# Reshaping a minibinder against a bacterial iron-sulfur cluster carrier protein

The target was a bacterial iron-sulfur cluster carrier protein, possibly a single domain of it. Its binding site combined loops, bearing both hydrophobic and charged side chains, with a neighbouring helical surface. All structures and binding outcomes described here were computational estimates, and none was measured.

Target sequence: MIRFERGRGRDKQYLDEKLKYSALFSQRRPLLDVKHIIAVASGKGGVGKSTTAVNLALALQKDGFLVGILDADIYGPSLPKLMGIDARPVIENKKIQPLMKYGLKLMSMGFLVDEGIPIVWRGPMVMSAVKQMLLDVLWSPLDILVVDMPPGTGDAQLTLSQQVPLSGSVIVSTPQDIALVDALRGIEMFKKVGIPTLGIIENMSYFIAPDTGKRYYVFGRGPLRQEANKRNVLFLGEIPLDPLICSTSDQGCPIVLEEPDGPSAILYSDIAKVLIKSLFLSKP

Starting binder sequence: MITNEELEKIFDLVEELYQKGKITDKKASRLVAAIINLKAINLDRENGYEVPDEITKEIMEFIKKLLE

The two are predicted to dock like this:
Amino acid sequence: MIRFERGRGRDKQYLDEKLKYSALFSQRRPLLDVKHIIAVASGKGGVGKSTTAVNLALALQKDGFLVGILDADIYGPSLPKLMGIDARPVIENKKIQPLMKYGLKLMSMGFLVDEGIPIVWRGPMVMSAVKQMLLDVLWSPLDILVVDMPPGTGDAQLTLSQQVPLSGSVIVSTPQDIALVDALRGIEMFKKVGIPTLGIIENMSYFIAPDTGKRYYVFGRGPLRQEANKRNVLFLGEIPLDPLICSTSDQGCPIVLEEPDGPSAILYSDIAKVLIKSLFLSKP
Amino acid sequence: MITNEELEKIFDLVEELYQKGKITDKKASRLVAAIINLKAINLDRENGYEVPDEITKEIMEFIKKLLE
Repeated sequence: MIRFERGRGRDKQYLDEKLKYSALFSQRRPLLDVKHIIAVASGKGGVGKSTTAVNLALALQKDGFLVGILDADIYGPSLPKLMGIDARPVIENKKIQPLMKYGLKLMSMGFLVDEGIPIVWRGPMVMSAVKQMLLDVLWSPLDILVVDMPPGTGDAQLTLSQQVPLSGSVIVSTPQDIALVDALRGIEMFKKVGIPTLGIIENMSYFIAPDTGKRYYVFGRGPLRQEANKRNVLFLGEIPLDPLICSTSDQGCPIVLEEPDGPSAILYSDIAKVLIKSLFLSKP
Repeated sequence: MITNEELEKIFDLVEELYQKGKITDKKASRLVAAIINLKAINLDRENGYEVPDEITKEIMEFIKKLLE
């Protein structure tokens, strides 16, 4: 049975919602063997969302969880490069087997793009492709499936949030004012569909000079922490603008693996522990 | 126009050819991608979105050419 927790108690409306979700996935049962699906989202591109999603997935896996990641950005897929993947999925037992690397189950929507296939997916039609990848790929068993969302807060993101039983969302932003506005819009979108925002991450928050260790707030100090607090959304932390995060991703071995005791990897690990607590240990 | 039941039959054929070594990893993955695209189109139409029939025909021709 697909888990989707909307309300308290066992009134008729709560039961009707549970039955609706059960009927939607009753034939496949892939989400019954996936304990939590979380979205990693941003209001705009260029905020480092995909790199954050990958390093969080790896940090969660390093804490002993069965973790998968779906790259849902069909036109700008990042996962193959970030993870150093040049393999193709295997077909077995009438299912697509996800790729395996570094202990993660992996799939990218970029797999669906082919120069011989004339599809141009726009808006909510991307959602149907994401849903098919959830149904036709053997994700189970998983503790956590991380969905690296396409950027934005439009109809596609809303539709996906309504049709996939998300346990929560993580929003990635930067100190820049325009990224903040779009991040806050993302919070409201998830709230509108009843998906809890597990927290917000401010990426590229500061630079650490390699020779002095001194911290510089190159983009200034934005109000993201204050705005999250006003909305009762947890501020999960700041991730620096760190050249090692970029260079390790370019090499296909993300920083959580390459520098596990480094300061940036520790920050991802700390965020992962908060997410684990929210997903597995929290009580209403 | 192609049903999900017909697409499952094509998927079974692709799996059989792949397991027997008759098609490469790359060709199998391209065929699977095409099948998933068609299933997604069927779901879009079911949800009331318009997808031109020509797109379905073009993807089917792509599948046929890869299986030749």

The binder had 68 residues in three helices, and every residue numbered above 68 here belongs to the target. Helix 1 lay against the target loop from V90 to I96. Helix 2 crossed the site from target R88, past L112 and W121, to S128, while helix 3 covered target G116 to I119.

Each design was made from the template, meaning the best binder so far, and compared with it. The starting sequence was the first template.

## Helix 2 across the hydrophobic centre

The first design combined I36Y, I41G and N47L. Binder I36 had nestled among target I96, L112 and M133, I41 had rested on I119, and N47 had only grazed S128 and Q163. Predicted binding with these substitutions worsened sharply.

No reliable model of the complex emerged, so the new contacts were unknown. Tyrosine may have been too large for the space around position 36, while glycine removed a hydrophobic side chain and probably loosened the helix.

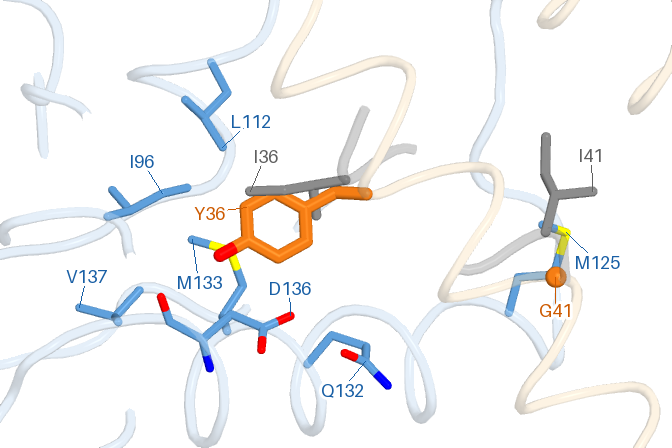
Binder I36Y and I41G near target I96, L112, M125 and M133, with old side chains in gray, new ones in orange and target residues in blue. Each close-up shows one of several predicted models, with close polar atoms joined by dashes; some don't hold up in repeat predictions, and the text doesn't count them.

Next came A28L, D44A and E58Q. Binder A28 had scarcely reached target I91, D44 had touched M125 and hydrogen-bonded to S128, and E58 had lain against P118. Built from the template, this variant was predicted to be much the stronger binder.

L28 now packed against target I91, while A44 and Q58 kept the contacts with M125 and P118. Elsewhere, binder R30 gained a salt bridge to target E115, though E15 and A33 lost some packing. Leucine plausibly filled a gap, and removing two carboxylates may have made nonpolar surface cheaper to bury, but no substitution could be credited separately. All three were carried forward in the new template.

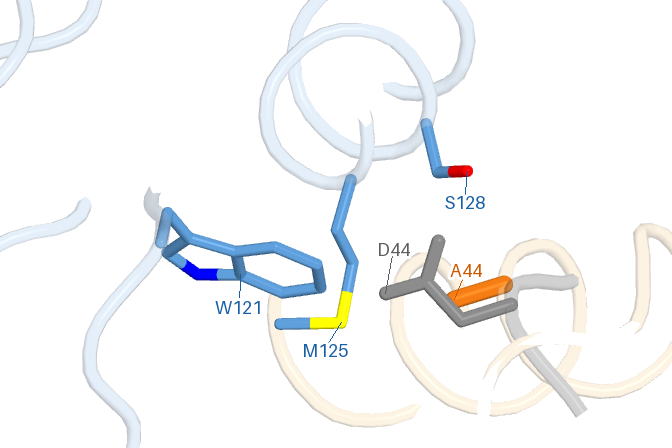
Binder D44A beside target W121, M125 and S128.

R30P, A40L and F62M were then introduced together. Binder R30 had formed salt bridges with target D114 and E115, A40 had sat against W121, A129 and Q132, and F62 had covered D114, G116 and I117. In predicted binding, these substitutions made the design far inferior to the template.

The binder could not be placed with confidence. Proline, which lacks a backbone amide hydrogen, probably disturbed helix 2, and leucine may have overfilled the space that alanine occupied.

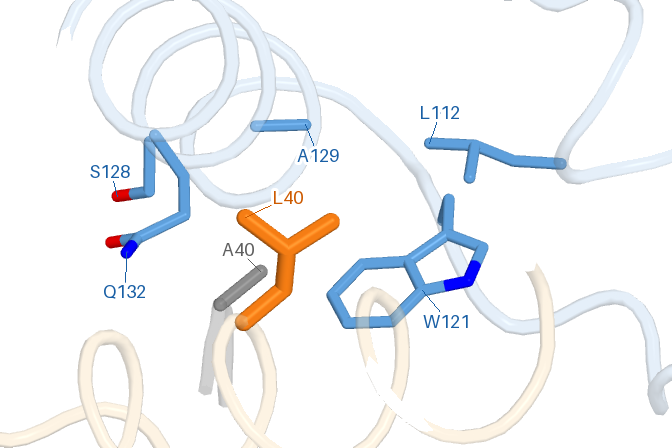
Binder A40L among target L112, W121, A129 and Q132.

## The charged loops and the edges of the site

Another design carried S29N, R30L and Y49I. Binder S29 had touched target R88, R30 had paired with D114 and E115, and the loop residue Y49 had spanned P124 and M125. Modelled binding fell steeply.

N29 added a contact with target F111, L30 touched D114 and I117, and I49 reached only P124. The added packing apparently could not make up for the lost salt bridges and the poorer coverage of M125.

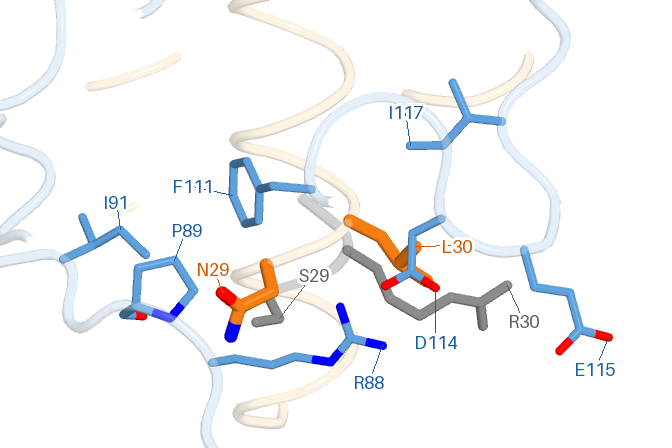
Binder R30L and S29N near target R88, F111, D114 and E115.

F11H, K26Q and R30Q followed. Binder F11 had leaned on target I91 and K94, K26 had lacked a consistent partner, and R30 had engaged the two acidic residues. The resulting variant was computed to bind more weakly than the template.

H11 kept target K94 but lost I91, Q26 reached R88, and Q30 hydrogen-bonded to the backbone of E115. A neutral hydrogen bond was probably an incomplete replacement for charge pairing, and histidine may have been too polar for I91.

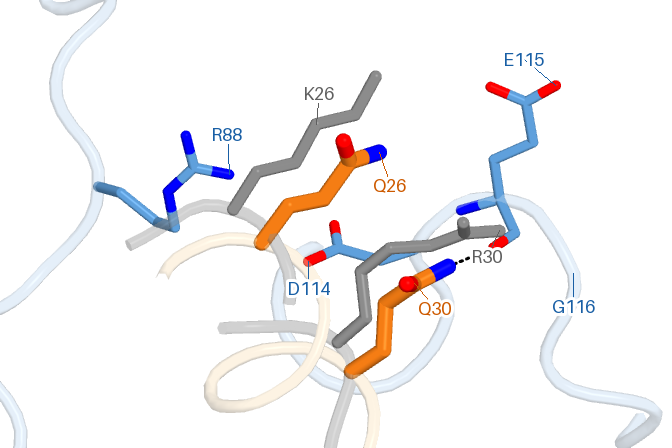
Binder R30Q and K26Q with target R88, D114 and E115.

E15R was tested alone. Binder E15 had packed against target I91 and hydrogen-bonded to the backbone of N93. The substitution left the binder far inferior to the template in expected affinity.

R15 still touched I91, but the hydrogen bond disappeared, as did the salt bridge from binder R30 to E115 and some helix 2 packing on target F111. Glutamate can accept a hydrogen bond from a backbone amide and arginine's side chain cannot, so the change probably released an anchor on this loop.

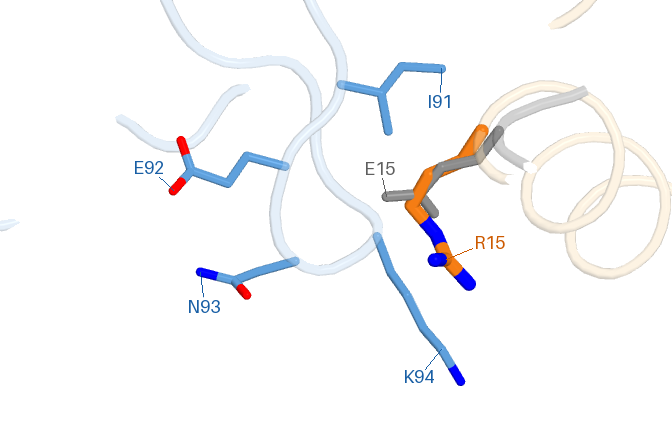
Binder E15R beside target I91, E92, N93 and K94.

The next design joined E15K, S29Y and I36E. Binder E15 had held the target's N93 backbone, S29 had met R88, and I36 had been surrounded by I96, F111, L112 and M133. Predicted binding deteriorated greatly.

The modelling gave no dependable arrangement of the two proteins. Burying glutamate among hydrophobic residues was likely costly, and lysine, like arginine, could not accept a hydrogen bond at position 15.

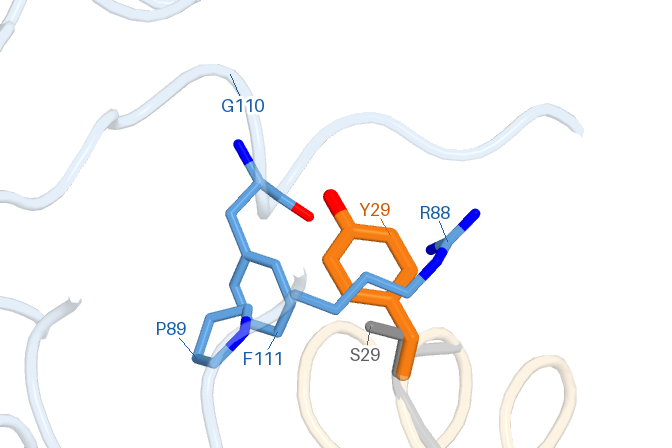
Binder S29Y, laid onto the template's pose, near target R88, P89 and F111.

## Around target W121 and the adjoining loop

R30H, N37L and Y49H came next. Binder N37 had touched target I117 and hydrogen-bonded to both W121 and the L112 backbone. R30 had paired with D114 and E115, and Y49 had covered P124 and M125. This variant was predicted to be a much weaker binder than its template.

L37 lay against target I117 and W121 without either hydrogen bond, H30 hydrogen-bonded to D114, and H49 retained only P124. Each position gave up an interaction, so all three may have contributed.

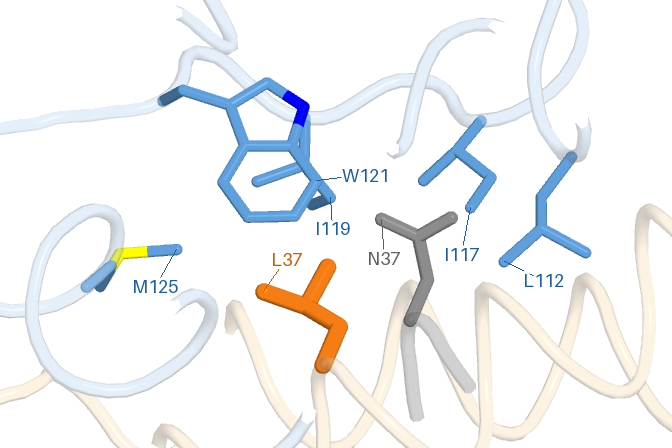
Binder N37L among target L112, I117, I119 and W121.

Another combination was F11N, V51P and F62H. Binder F11 had contacted target I91 and K94, V51 had brushed I119 and M125, and F62 had rested on D114, G116 and I117. The changes made the design far inferior in modelled binding.

The binder shifted on the target. N11 retained only I91, P51 skimmed M125, and H62 hydrogen-bonded to D114 but lost I117. Binder L28 also came away from I91. The two phenylalanines may have helped seat the outer helices, although proline could also have altered the binder's loop.

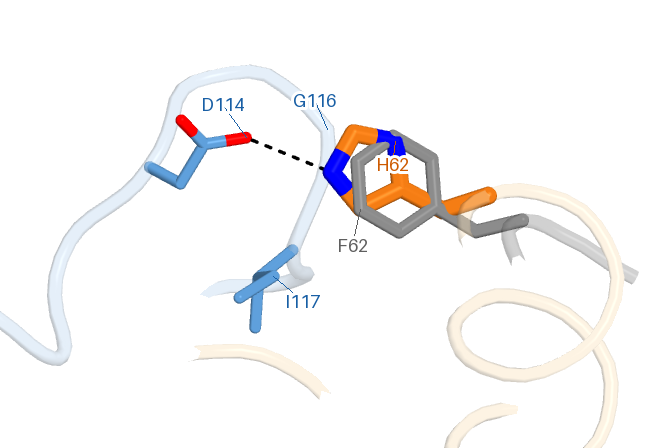
Binder F62H beside target D114, G116 and I117.

R30M, A34V and L43A all fell within helix 2. Binder R30 had bridged target D114 and E115, A34 had touched I117, and L43 had lain along S128 and K131. Computed binding dropped heavily.

There was no trustworthy complex to inspect. Methionine could not form salt bridges, branched valine may have crowded I117, and alanine probably left a gap at position 43.

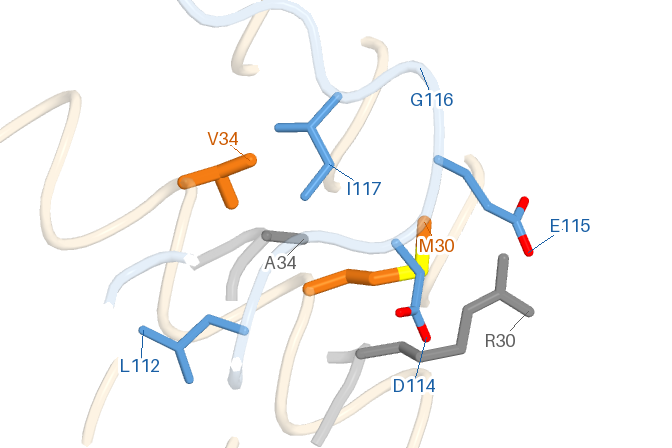
Binder R30M and A34V near target D114, E115 and I117.

## The target's helical surface

K39R exchanged one positive side chain for another. Binder K39 had contacted target Q132 and formed a salt bridge with D136. The variant was predicted to be neither clearly stronger nor weaker, and the template kept its lysine.

R39 preserved both interactions and added packing against D136. Either long, positive side chain seemed able to serve here.

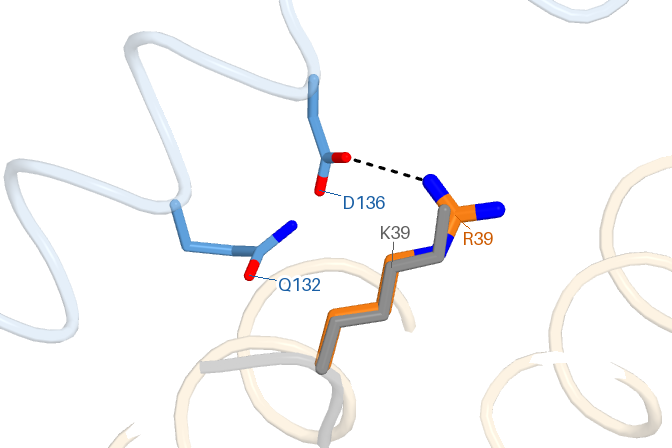
Binder K39R with target Q132 and D136.

E8L, N47S and Y49K were applied together. Binder E8 had sat near the similarly charged target D136, the template's N47 had hydrogen-bonded to S128, and Y49 had lain over P124 and M125. In predicted affinity, the design fell far below the template.

Its position on the target was uncertain. Serine may have been too short to reach S128, and lysine was probably a poor cover for a nonpolar patch. Any effect of removing the charge at position 8 could not be separated from these changes.

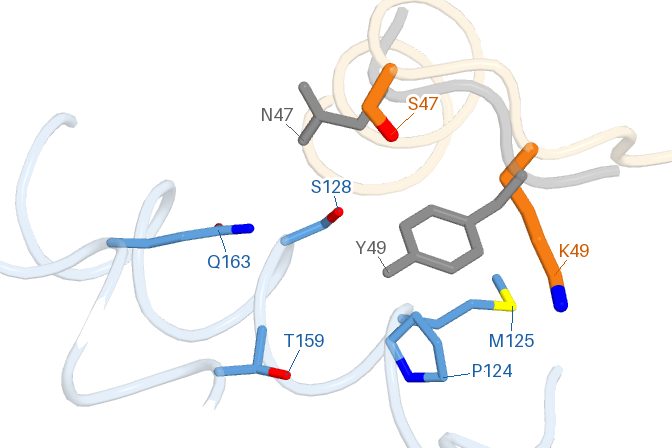
Binder Y49K and N47S near target P124, M125, S128 and Q163.

The following design contained D25E, I41V and I55L. Binder D25 had made no lasting contact, I41 had packed against target I119 and W121, and I55 against P118 and I119. Modelled binding worsened considerably.

E25 only skimmed target R88 and V90, L55 kept the same partners, and V41 hardly reached I119 and M125. Binder R30 lost its salt bridge to E115, and N47 its hydrogen bond to S128. Shortening residue 41 was a plausible cause, consistent with the earlier design containing I41G.

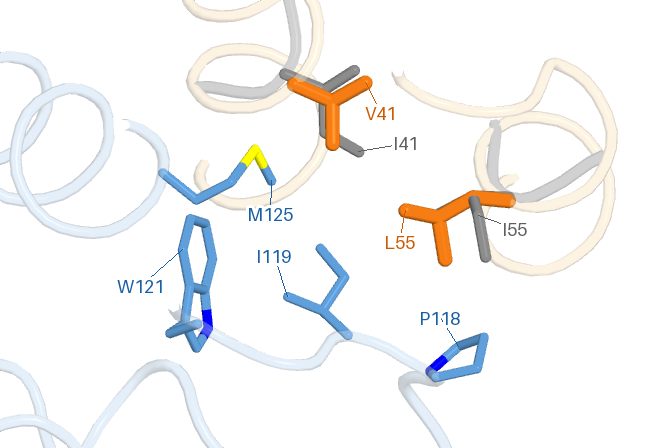
Binder I55L and I41V beside target P118, I119, W121 and M125.

## The middle of helix 2

S29R, N37V and Y49L formed the next set. Binder S29 had touched target R88, N37 had hydrogen-bonded to L112 and W121, and Y49 had covered P124 and M125. Compared with the template, the variant was expected to be the weaker binder.

R29 formed a salt bridge with target E115 but approached the positive R88, and binder R30 lost its bridge to D114. V37 packed against L112, I117, I119 and W121, while L49 kept both partners. Charge repulsion and the missing polar interactions may have outweighed the extra packing.

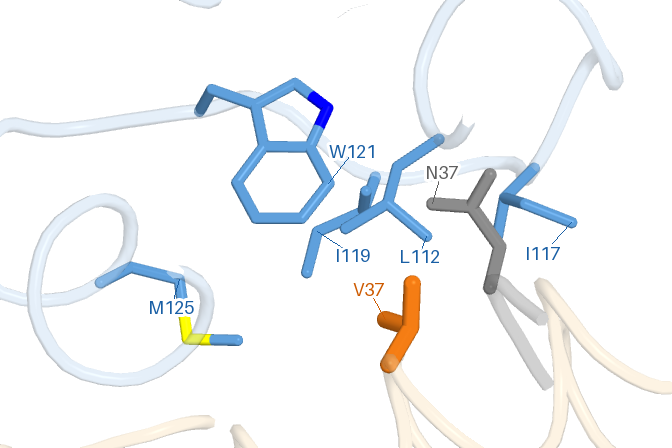
Binder N37V among target L112, I117, I119 and W121.

N37R was then examined by itself, replacing the asparagine that had touched target I117 and bonded to L112 and W121. It made the binder far inferior to the template in predicted binding.

R37 kept the bond to the L112 backbone and packed against L112, I119 and W121, but lost the W121 hydrogen bond and the I117 contact. Binder R30 also lost its bridge to E115. Asparagine's compact amide apparently satisfied both polar partners in a way that arginine, leucine and valine could not.

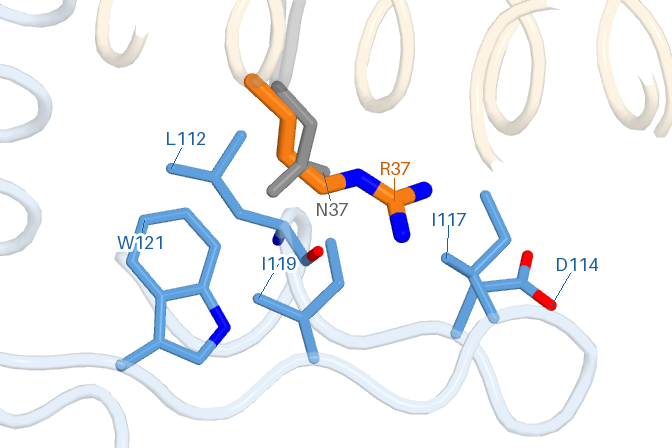
Binder N37R near target L112, I117, I119 and W121.

N37P, A40Y and L43T changed successive turns of the helix. Binder N37 had bonded to target L112 and W121, A40 had fitted against W121, A129 and Q132, and L43 had met S128 and K131. Computed binding declined sharply.

No convincing bound structure was obtained. Proline removed the side-chain amide and probably distorted the helix, while tyrosine, like leucine before it, may have been too bulky at position 40.

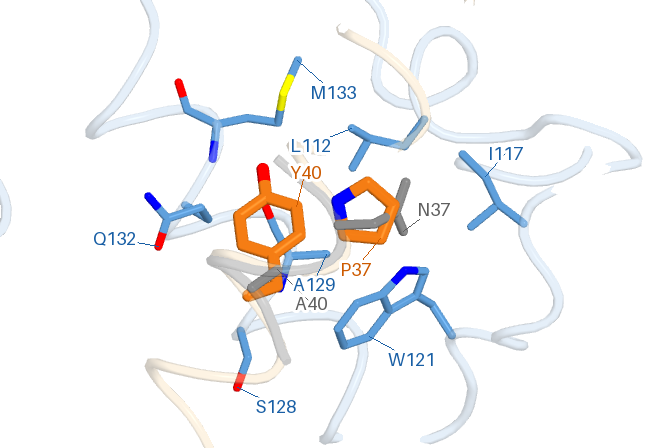
Binder A40Y and N37P, laid onto the template's pose, near target L112, W121, A129 and Q132.

## Helix 1 near target K94 and D136

E8Q was made as a single substitution. Binder E8 had placed its negative charge close to target D136. Built from the template, the variant was predicted to be the stronger binder, and it became the new template.

Q8 hydrogen-bonded to the backbone of target K94, and binder E15, A33 and I36 gained packing on E92, L112 and D136, respectively. Glutamine likely relieved the repulsion while keeping glutamate's reach and adding a hydrogen-bond donor.

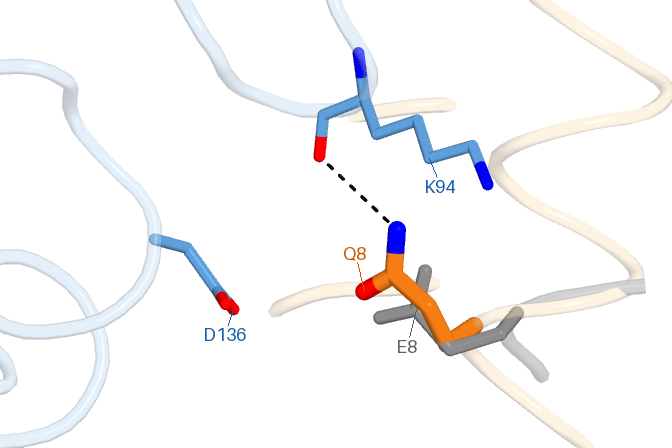
Binder E8Q with target K94 and D136.

## The whole interface

The best design carried E8Q, A28L, D44A and E58Q, and its predicted binding was far better than that of the starting sequence.

Final binder sequence: MITNEELQKIFDLVEELYQKGKITDKKLSRLVAAIINLKAINLARENGYEVPDEITKQIMEFIKKLLE

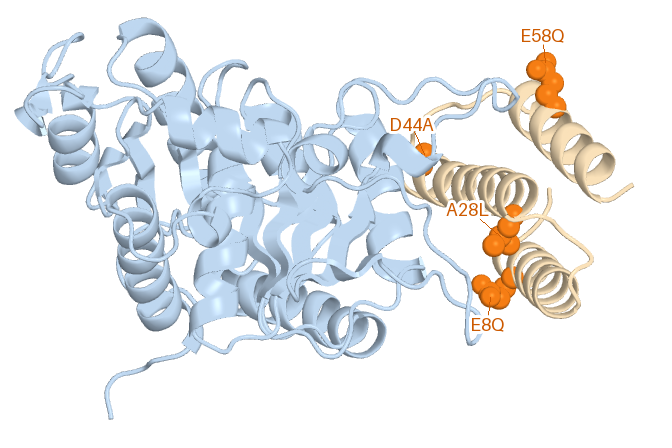
The final complex, with the target in pale blue, the binder in pale orange and the side chains changed by E8Q, A28L, D44A and E58Q as orange spheres.

The predictions favored a broad hydrophobic face on the binder: F11 and L28 on target I91, I36 on I96 and L112, I41 on I119 and W121, Y49 on P124 and M125, and F62 on I117. They also favored small side chains at binder positions 34 and 40 and neutral ones at 44 and 58. These preferences came from combined substitutions, so each remained an inference.

Single substitutions gave clearer evidence for the polar positions. The models preferred neutral glutamine at binder position 8, glutamate at 15 for the target's N93 and K94 backbone, and asparagine at 37 for L112 and W121. Lysine or arginine at 39 served about equally opposite D136. Binder R30, paired with D114 and E115, also appeared worth keeping, although it was never changed alone.

The predictions argued against proline or glycine within helix 2, charge or aromatic bulk at 36, large side chains at 40 and shorter ones at 41. They also discouraged placing like charges together and trading well-placed hydrogen bonds or salt bridges for extra packing.